Biochemist: The target is the bacillithiol system protein YtxJ from Bacillaceae: MDAVVIQTREEFEQLSNQYQNFILFKHSLTCPISAEAKREFDLFCKETDTPVFILYVQKARDLSNEIAFLYSVKHESPQILIFKNNQVIWSDSHSNIKHDLITRQVEQTLK

The starting nanobody is: QVQLQESGGGLVQPGGSLRLSCAASGTGVSLDYMGWYRQAPGKERELVASIQSGDGPYYAESVEGRFTISRDNVKNTLYLQMNSLKPEDTAMYYCRDARSGSWGQGTQVTVSS

Structure prediction before any mutation:
Amino acid sequence: MDAVVIQTREEFEQLSNQYQNFILFKHSLTCPISAEAKREFDLFCKETDTPVFILYVQKARDLSNEIAFLYSVKHESPQILIFKNNQVIWSDSHSNIKHDLITRQVEQTLK
Amino acid sequence: QVQLQESGGGLVQPGGSLRLSCAASGTGVSLDYMGWYRQAPGKERELVASIQSGDGPYYAESVEGRFTISRDNVKNTLYLQMNSLKPEDTAMYYCRDARSGSWGQGTQVTVSS
């Protein structure tokens, strides 16, 4: 499944109202670590039924930081977040973002 | 249950300064995820500064370098120091506790010559 790009608070509010469970990837367009994490995220996306979303930190700075504030999660980029029932139940960042780990966490938290 | 009360707003000339306060009270008060929002006439409410875990506070680009968020954990009070104020900063300013979702009633800041 291809990740849907979001940029605005309204877009995030719409998806958070529509889906109880979803995944958000925060991507930095200028960071090599984020480029590698993006490849891992894309591999995960090809095999998942879970709704997947991406924001680009350079283009969605306000949204990215507001999510960190609202959900009490340290802001990082790259960062992956698993949402369940309007809470962030797992997150990881930087070189820890691997498709096998994401798959395991989805099975442990969302199944 | 967290209650929030803002104060310190007012009328100020461009280039002036104001310090906003947000007194937090109630059960389970924590200043770890507190922030300031503002709402200008005809615009949506926006986050301008917040305390978050990690590498220090967040500031919106429009206020970075001019506004400073701080807290006093003994008094359970959040502050927003606003320097070099511009007409564009005119708005109702709100304190929010992200964990409880609580809002204050707001304090008006008007920057006008």

With each chain numbered sequentially, rather than by an antibody scheme, how does the nanobody sit?

Structural biologist: It lies against a mostly helical patch. Its framework residues Tyr37 and Leu47 meet target Glu66 and Phe69, with Tyr37 hydrogen-bonding to the glutamate. Ser50 and Gln52 in CDR2 also touch target Phe69, as does Ala98 in CDR3, which reaches target Leu70 too. In CDR1, Tyr33 rests on target Ser72. Binder Tyr58 hydrogen-bonds to target Asp62 and lies against Asn65. Binder Glu44 and Arg45 engage target Arg9, and binder Glu61 touches target Arg61. All structures and outcomes here are computed, and would need confirming by experiment.

Biochemist: With that as the template, what comes of threonine in place of Tyr33, lysine in place of Asp55 and phenylalanine in place of Tyr58?

Structural biologist: Predicted binding is much weaker, with no reliable placement on the target. Threonine removes the ring that meets target Ser72, phenylalanine lacks a hydroxyl for target Asp62, and lysine brings positive charge near target Lys74. Any of these could contribute.

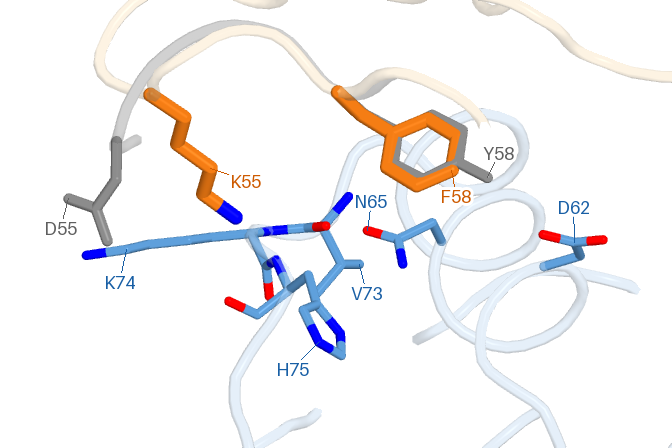
Phenylalanine in place of Tyr58 and lysine in place of Asp55 are overlaid on the template's pose, with old side chains gray, new ones orange, and target Asp62, Asn65, Val73, Lys74 and His75 blue. The close-ups each come from a single predicted structure, whose polar contacts are dashed; only those that persist from model to model count as bonds in the text.

Biochemist: And lysine in place of Tyr33, phenylalanine in place of Met34 and asparagine in place of Asp55?

Structural biologist: That is a far poorer predicted binder, and its position is uncertain. It loses the ring at 33 and the negative charge near target Lys74, and enlarges a CDR1 residue that only grazes target Phe69. These effects cannot be separated.

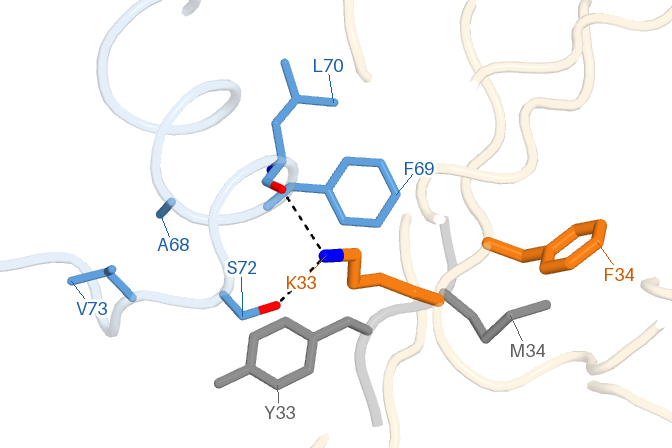
Lysine in place of Tyr33 and phenylalanine in place of Met34 appear with target Ala68, Phe69, Leu70, Ser72 and Val73.

Biochemist: What about tyrosine in place of Arg96, in CDR3?

Structural biologist: It is predicted to be severely damaging, leaving no credible complex. The arginine only brushes target Phe69 and Leu70, so its contacts do not explain the loss.

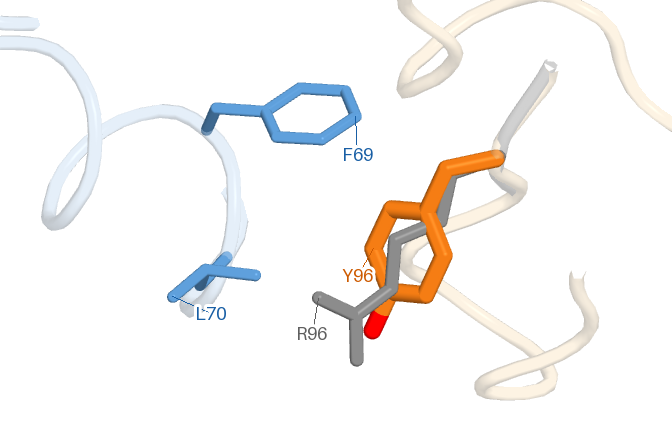
Tyrosine in place of Arg96 is overlaid on the template's pose with target Phe69 and Leu70.

Biochemist: The next round has glycine in place of Tyr33, arginine in place of Asp55 and glutamine in place of Arg99.

Structural biologist: Together they are expected to reduce affinity greatly, and no clear binding mode emerges. Binder Arg99 hardly meets target Ser72, so I suspect the missing ring at 33 or repulsion from target Lys74, though neither is isolated.

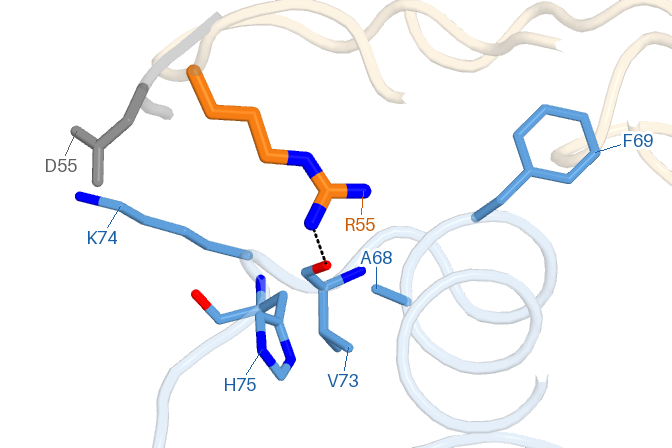
Arginine in place of Asp55 appears with target Ala68, Phe69, Val73, Lys74 and His75.

Biochemist: Histidine in place of Tyr58, with aspartate in place of Arg96?

Structural biologist: The pair is predicted to bind far worse, without a dependable pose. The shorter histidine may not reach target Asp62, while aspartate reverses the charge at a position that already looks sensitive.

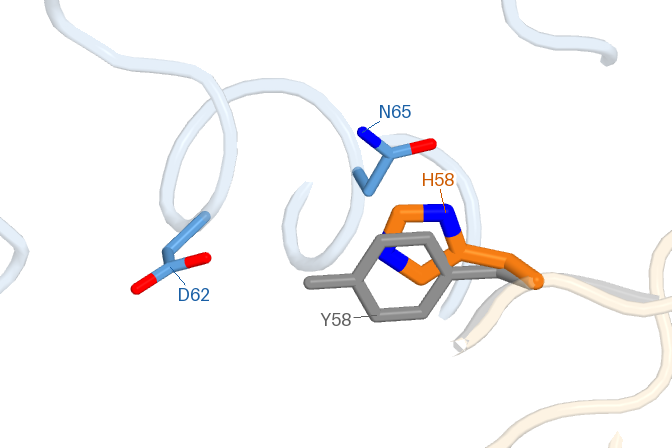
Histidine in place of Tyr58 is overlaid on the template's pose with target Asp62 and Asn65.

Biochemist: Within CDR1, how do tryptophan in place of Tyr33 and serine in place of Gly35 fare?

Structural biologist: Predicted binding is much weaker, and the new contacts are unresolved. Both add bulk, one beside target Ser72 and the other where glycine skims target Phe69. Crowding is possible, but this round cannot say which is responsible.

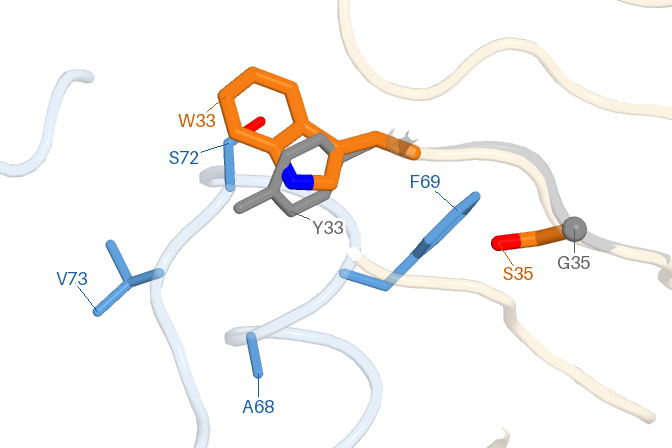
Tryptophan in place of Tyr33 and serine in place of Gly35 are overlaid on the template's pose with target Ala68, Phe69, Ser72 and Val73.

Biochemist: And asparagine in place of Ser50 alone?

Structural biologist: That makes a much poorer predicted binder, with no convincing fit. The small serine sits directly against target Phe69, where a larger polar amide may have neither room nor hydrogen-bond partners.

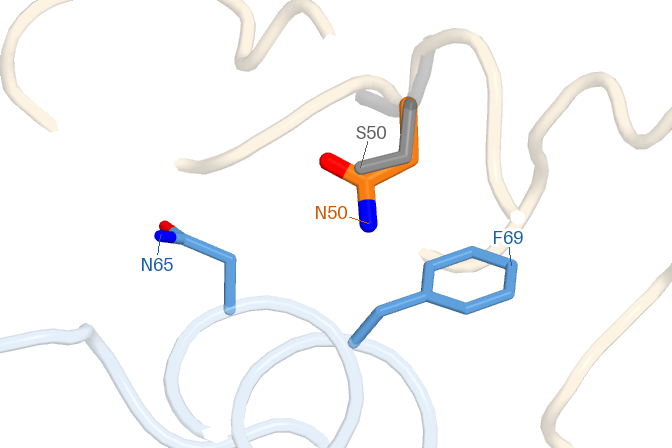
Asparagine in place of Ser50 is overlaid on the template's pose with target Asn65 and Phe69.

Biochemist: What of phenylalanine in place of Gly35, glutamine in place of Ser50 and histidine in place of Tyr58?

Structural biologist: They are predicted to be highly damaging, and the nanobody cannot be placed reliably. Two small residues near target Phe69 become large, plausibly crowding it, and the tyrosine that bonds to target Asp62 is gone.

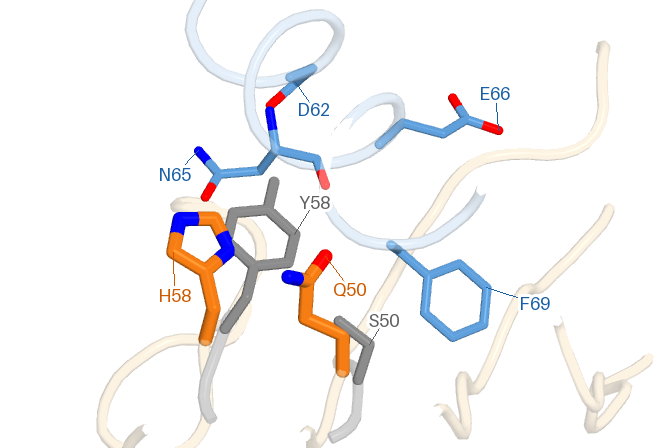
Histidine in place of Tyr58 and glutamine in place of Ser50 are overlaid on the template's pose with target Asp62, Asn65, Glu66 and Phe69.

Biochemist: How about tryptophan in place of Tyr33 with serine in place of Asp55?

Structural biologist: This is predicted to bind better and becomes the template. Where tyrosine meets only target Ser72, tryptophan also covers Phe69 and Val73. Serine, like aspartate, merely grazes target Lys74, and binder Ala98 loses target Leu70. The broader ring probably helps by burying nonpolar surface, although it is not tested alone. That casts suspicion on binder Ser35 in the earlier tryptophan pair.

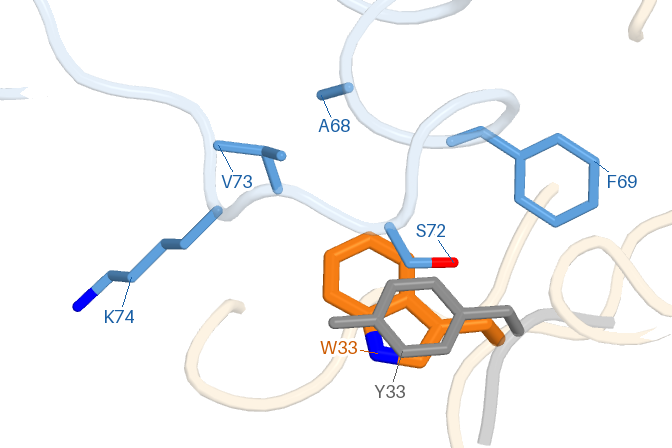
Tryptophan in place of Tyr33 appears with target Ala68, Phe69, Ser72, Val73 and Lys74.

Biochemist: On that template, what does lysine in place of Ser55 do?

Structural biologist: It is expected to reduce affinity sharply, and no trustworthy pose remains. The serine sits at the fringe of target Lys74, so repulsion between two positive side chains is a reasonable inference.

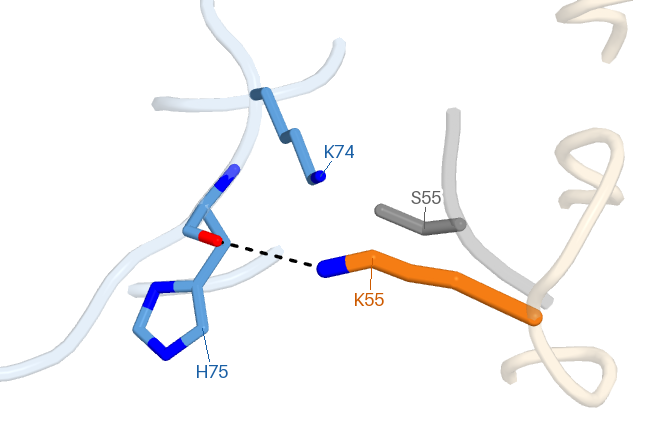
Lysine in place of Ser55 appears with target Lys74 and His75.

Biochemist: And histidine in place of Gln52?

Structural biologist: Predicted binding is far weaker, with the arrangement unclear. In this template, the glutamine hydrogen-bonds to the backbone of target Asn65. A stiffer ring may be unable to replace that bond with the surrounding loop as it stands.

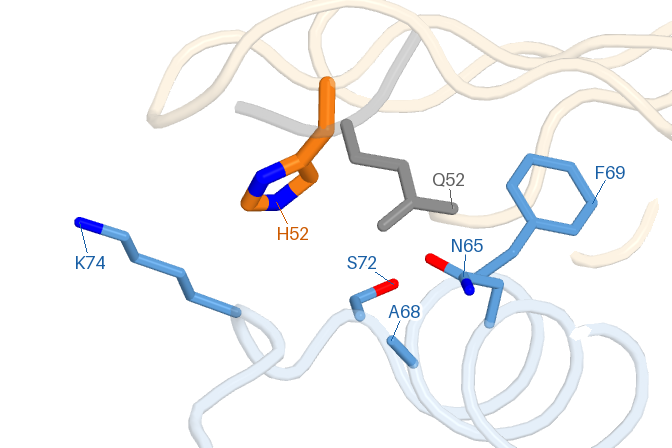
Histidine in place of Gln52 is overlaid on the template's pose with target Asn65, Ala68, Phe69, Ser72 and Lys74.

Biochemist: Suppose histidine in place of Gln52 comes with proline in place of Tyr59.

Structural biologist: That too is a far poorer predicted binder, lacking a settled pose. Binder Tyr59, in CDR2, has no steady target contact to lose. The histidine could account for the result, so proline's own effect is unknown here.

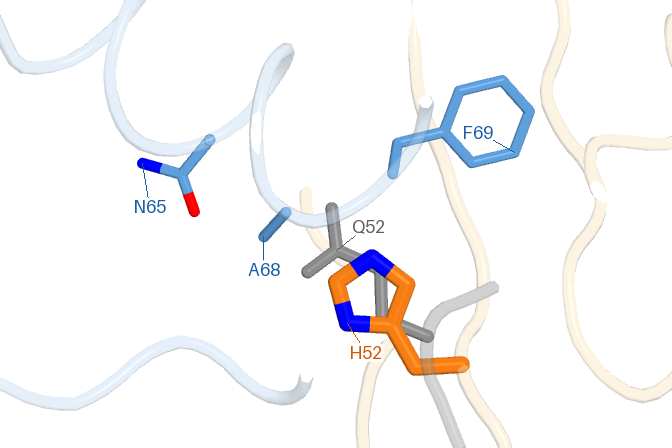
Histidine in place of Gln52 is overlaid on the template's pose with target Asn65, Ala68 and Phe69.

Biochemist: What about valine in place of Ile51 and isoleucine in place of Ala98?

Structural biologist: The variant is predicted to bind much worse, and its contacts are uncertain. Binder Ile51 scarcely reaches target Phe69, whereas Ala98 lies against it. A branched side chain at 98 might crowd that ring, though valine could also disturb CDR2.

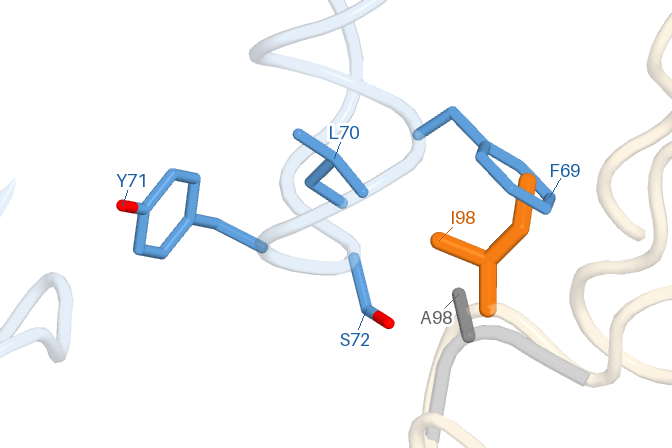
Isoleucine in place of Ala98 is overlaid on the template's pose with target Phe69, Leu70, Tyr71 and Ser72.

Biochemist: Next come histidine in place of Gln52, alanine in place of Ser53 and aspartate in place of Ser55.

Structural biologist: The combination is predicted to be advantageous and becomes the template. Histidine trades the bond to target Asn65 for packing against Ala68 and Phe69. Alanine gives up a glancing contact with target Lys74, while the restored aspartate settles against that oppositely charged residue. Binder Tyr58 adds packing with target Asp62. Since histidine alone does badly, it seems to depend on one or both neighbouring substitutions.

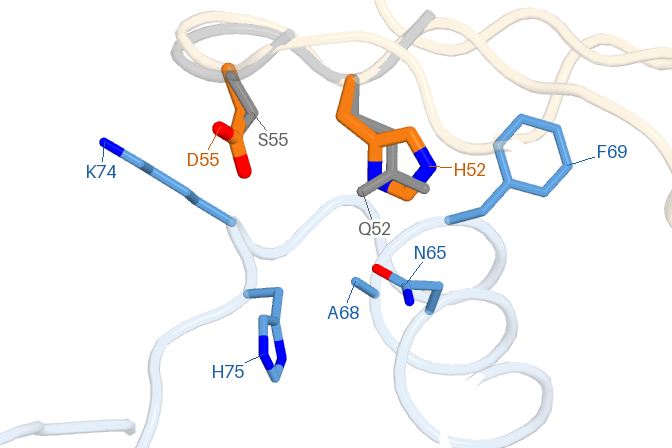
Histidine in place of Gln52 and aspartate in place of Ser55 appear with target Asn65, Ala68, Phe69, Lys74 and His75.

Biochemist: And isoleucine in place of Met34, leucine in place of Tyr58 and glycine in place of Arg96?

Structural biologist: They are expected to reduce affinity heavily, with no well-defined complex. Leucine cannot reproduce tyrosine's hydrogen bond to target Asp62 and may fit Asn65 less well. The other two positions make only marginal contact around target Phe69, but might support the binder's loops.

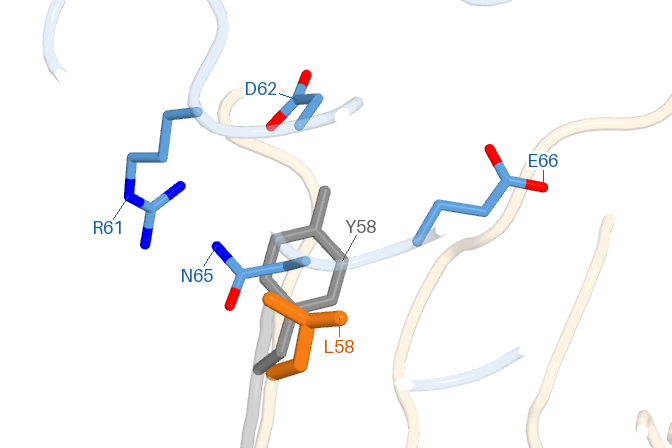
Leucine in place of Tyr58 is overlaid on the template's pose with target Arg61, Asp62, Asn65 and Glu66.

Biochemist: What does proline in place of Tyr59 do by itself?

Structural biologist: Predicted binding is stronger, so proline joins the template. Position 59 makes a backbone hydrogen bond to target Arg61 both before and after, and the differences lie elsewhere. Binder His52 gains target Asn65, and binder Glu61 regains target Arg61. However, binder Tyr58 loses its bond and packing with target Asp62, and binder Glu44 approaches the like-charged target Glu10. Proline may stiffen the backbone in a useful shape.

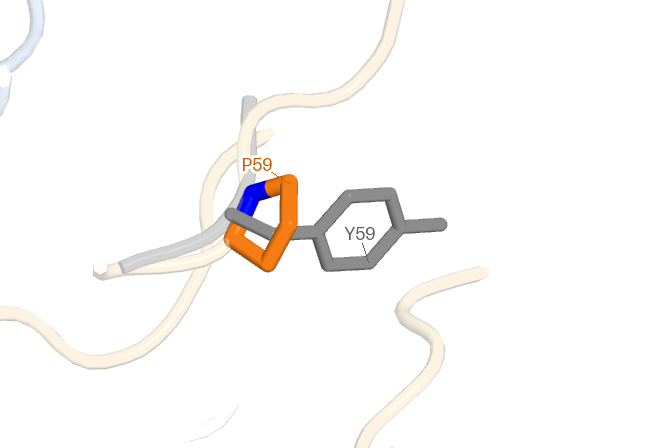
Proline in place of Tyr59 is shown, with no target residue close enough to draw.

Biochemist: And glycine in place of Ala53?

Structural biologist: It is predicted to be tolerated, with binding about the same, so the template keeps alanine. Glycine brushes target Lys74, which gains contact with binder Trp33 and exchanges packing with binder Asp55 for a salt bridge. Meanwhile, binder His52 loses target Ala68 and binder Tyr58 loses target Asn65. The gains and losses appear to cancel.

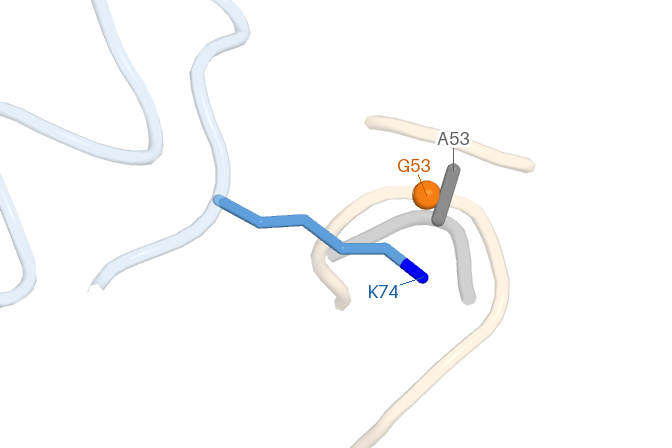
Glycine in place of Ala53 appears with target Lys74.

Biochemist: Which design comes out best overall?

Structural biologist: The one with tryptophan in place of Tyr33, histidine in place of Gln52, alanine in place of Ser53 and proline in place of Tyr59. It is a far better predicted binder than the start, with a confidently modelled interface: QVQLQESGGGLVQPGGSLRLSCAASGTGVSLDWMGWYRQAPGKERELVASIHAGDGPYPAESVEGRFTISRDNVKNTLYLQMNSLKPEDTAMYYCRDARSGSWGQGTQVTVSS

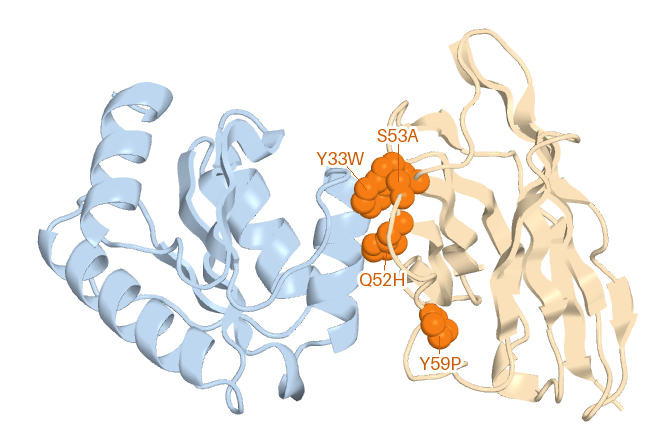
The whole complex shows the target in pale blue and the binder in pale orange, with side chains that differ from the start as orange spheres.

Biochemist: So what does this target want from a binder?

Structural biologist: The predictions favor a close fit around target Phe69, made from binder Trp33, Tyr37, Leu47 and His52 together with the small Ser50 and Ala98. A broad aromatic ring suits position 33, while histidine at 52 is favored only alongside the accompanying changes at 53 and 55. Proline at 59 helps in that setting.

Polar contacts surround this centre. Binder Tyr37 bonds to target Glu66, binder Glu44 and Glu64 form salt bridges with target Arg9 and Arg61 respectively, and binder Asp55 lies against target Lys74.

The predictions argue against lysine at 55, asparagine at 50 and tyrosine at 96, where keeping arginine looks safest. Extra bulk at 35 or 98 and replacement of binder Tyr58 also look risky, although that evidence comes only from combined substitutions.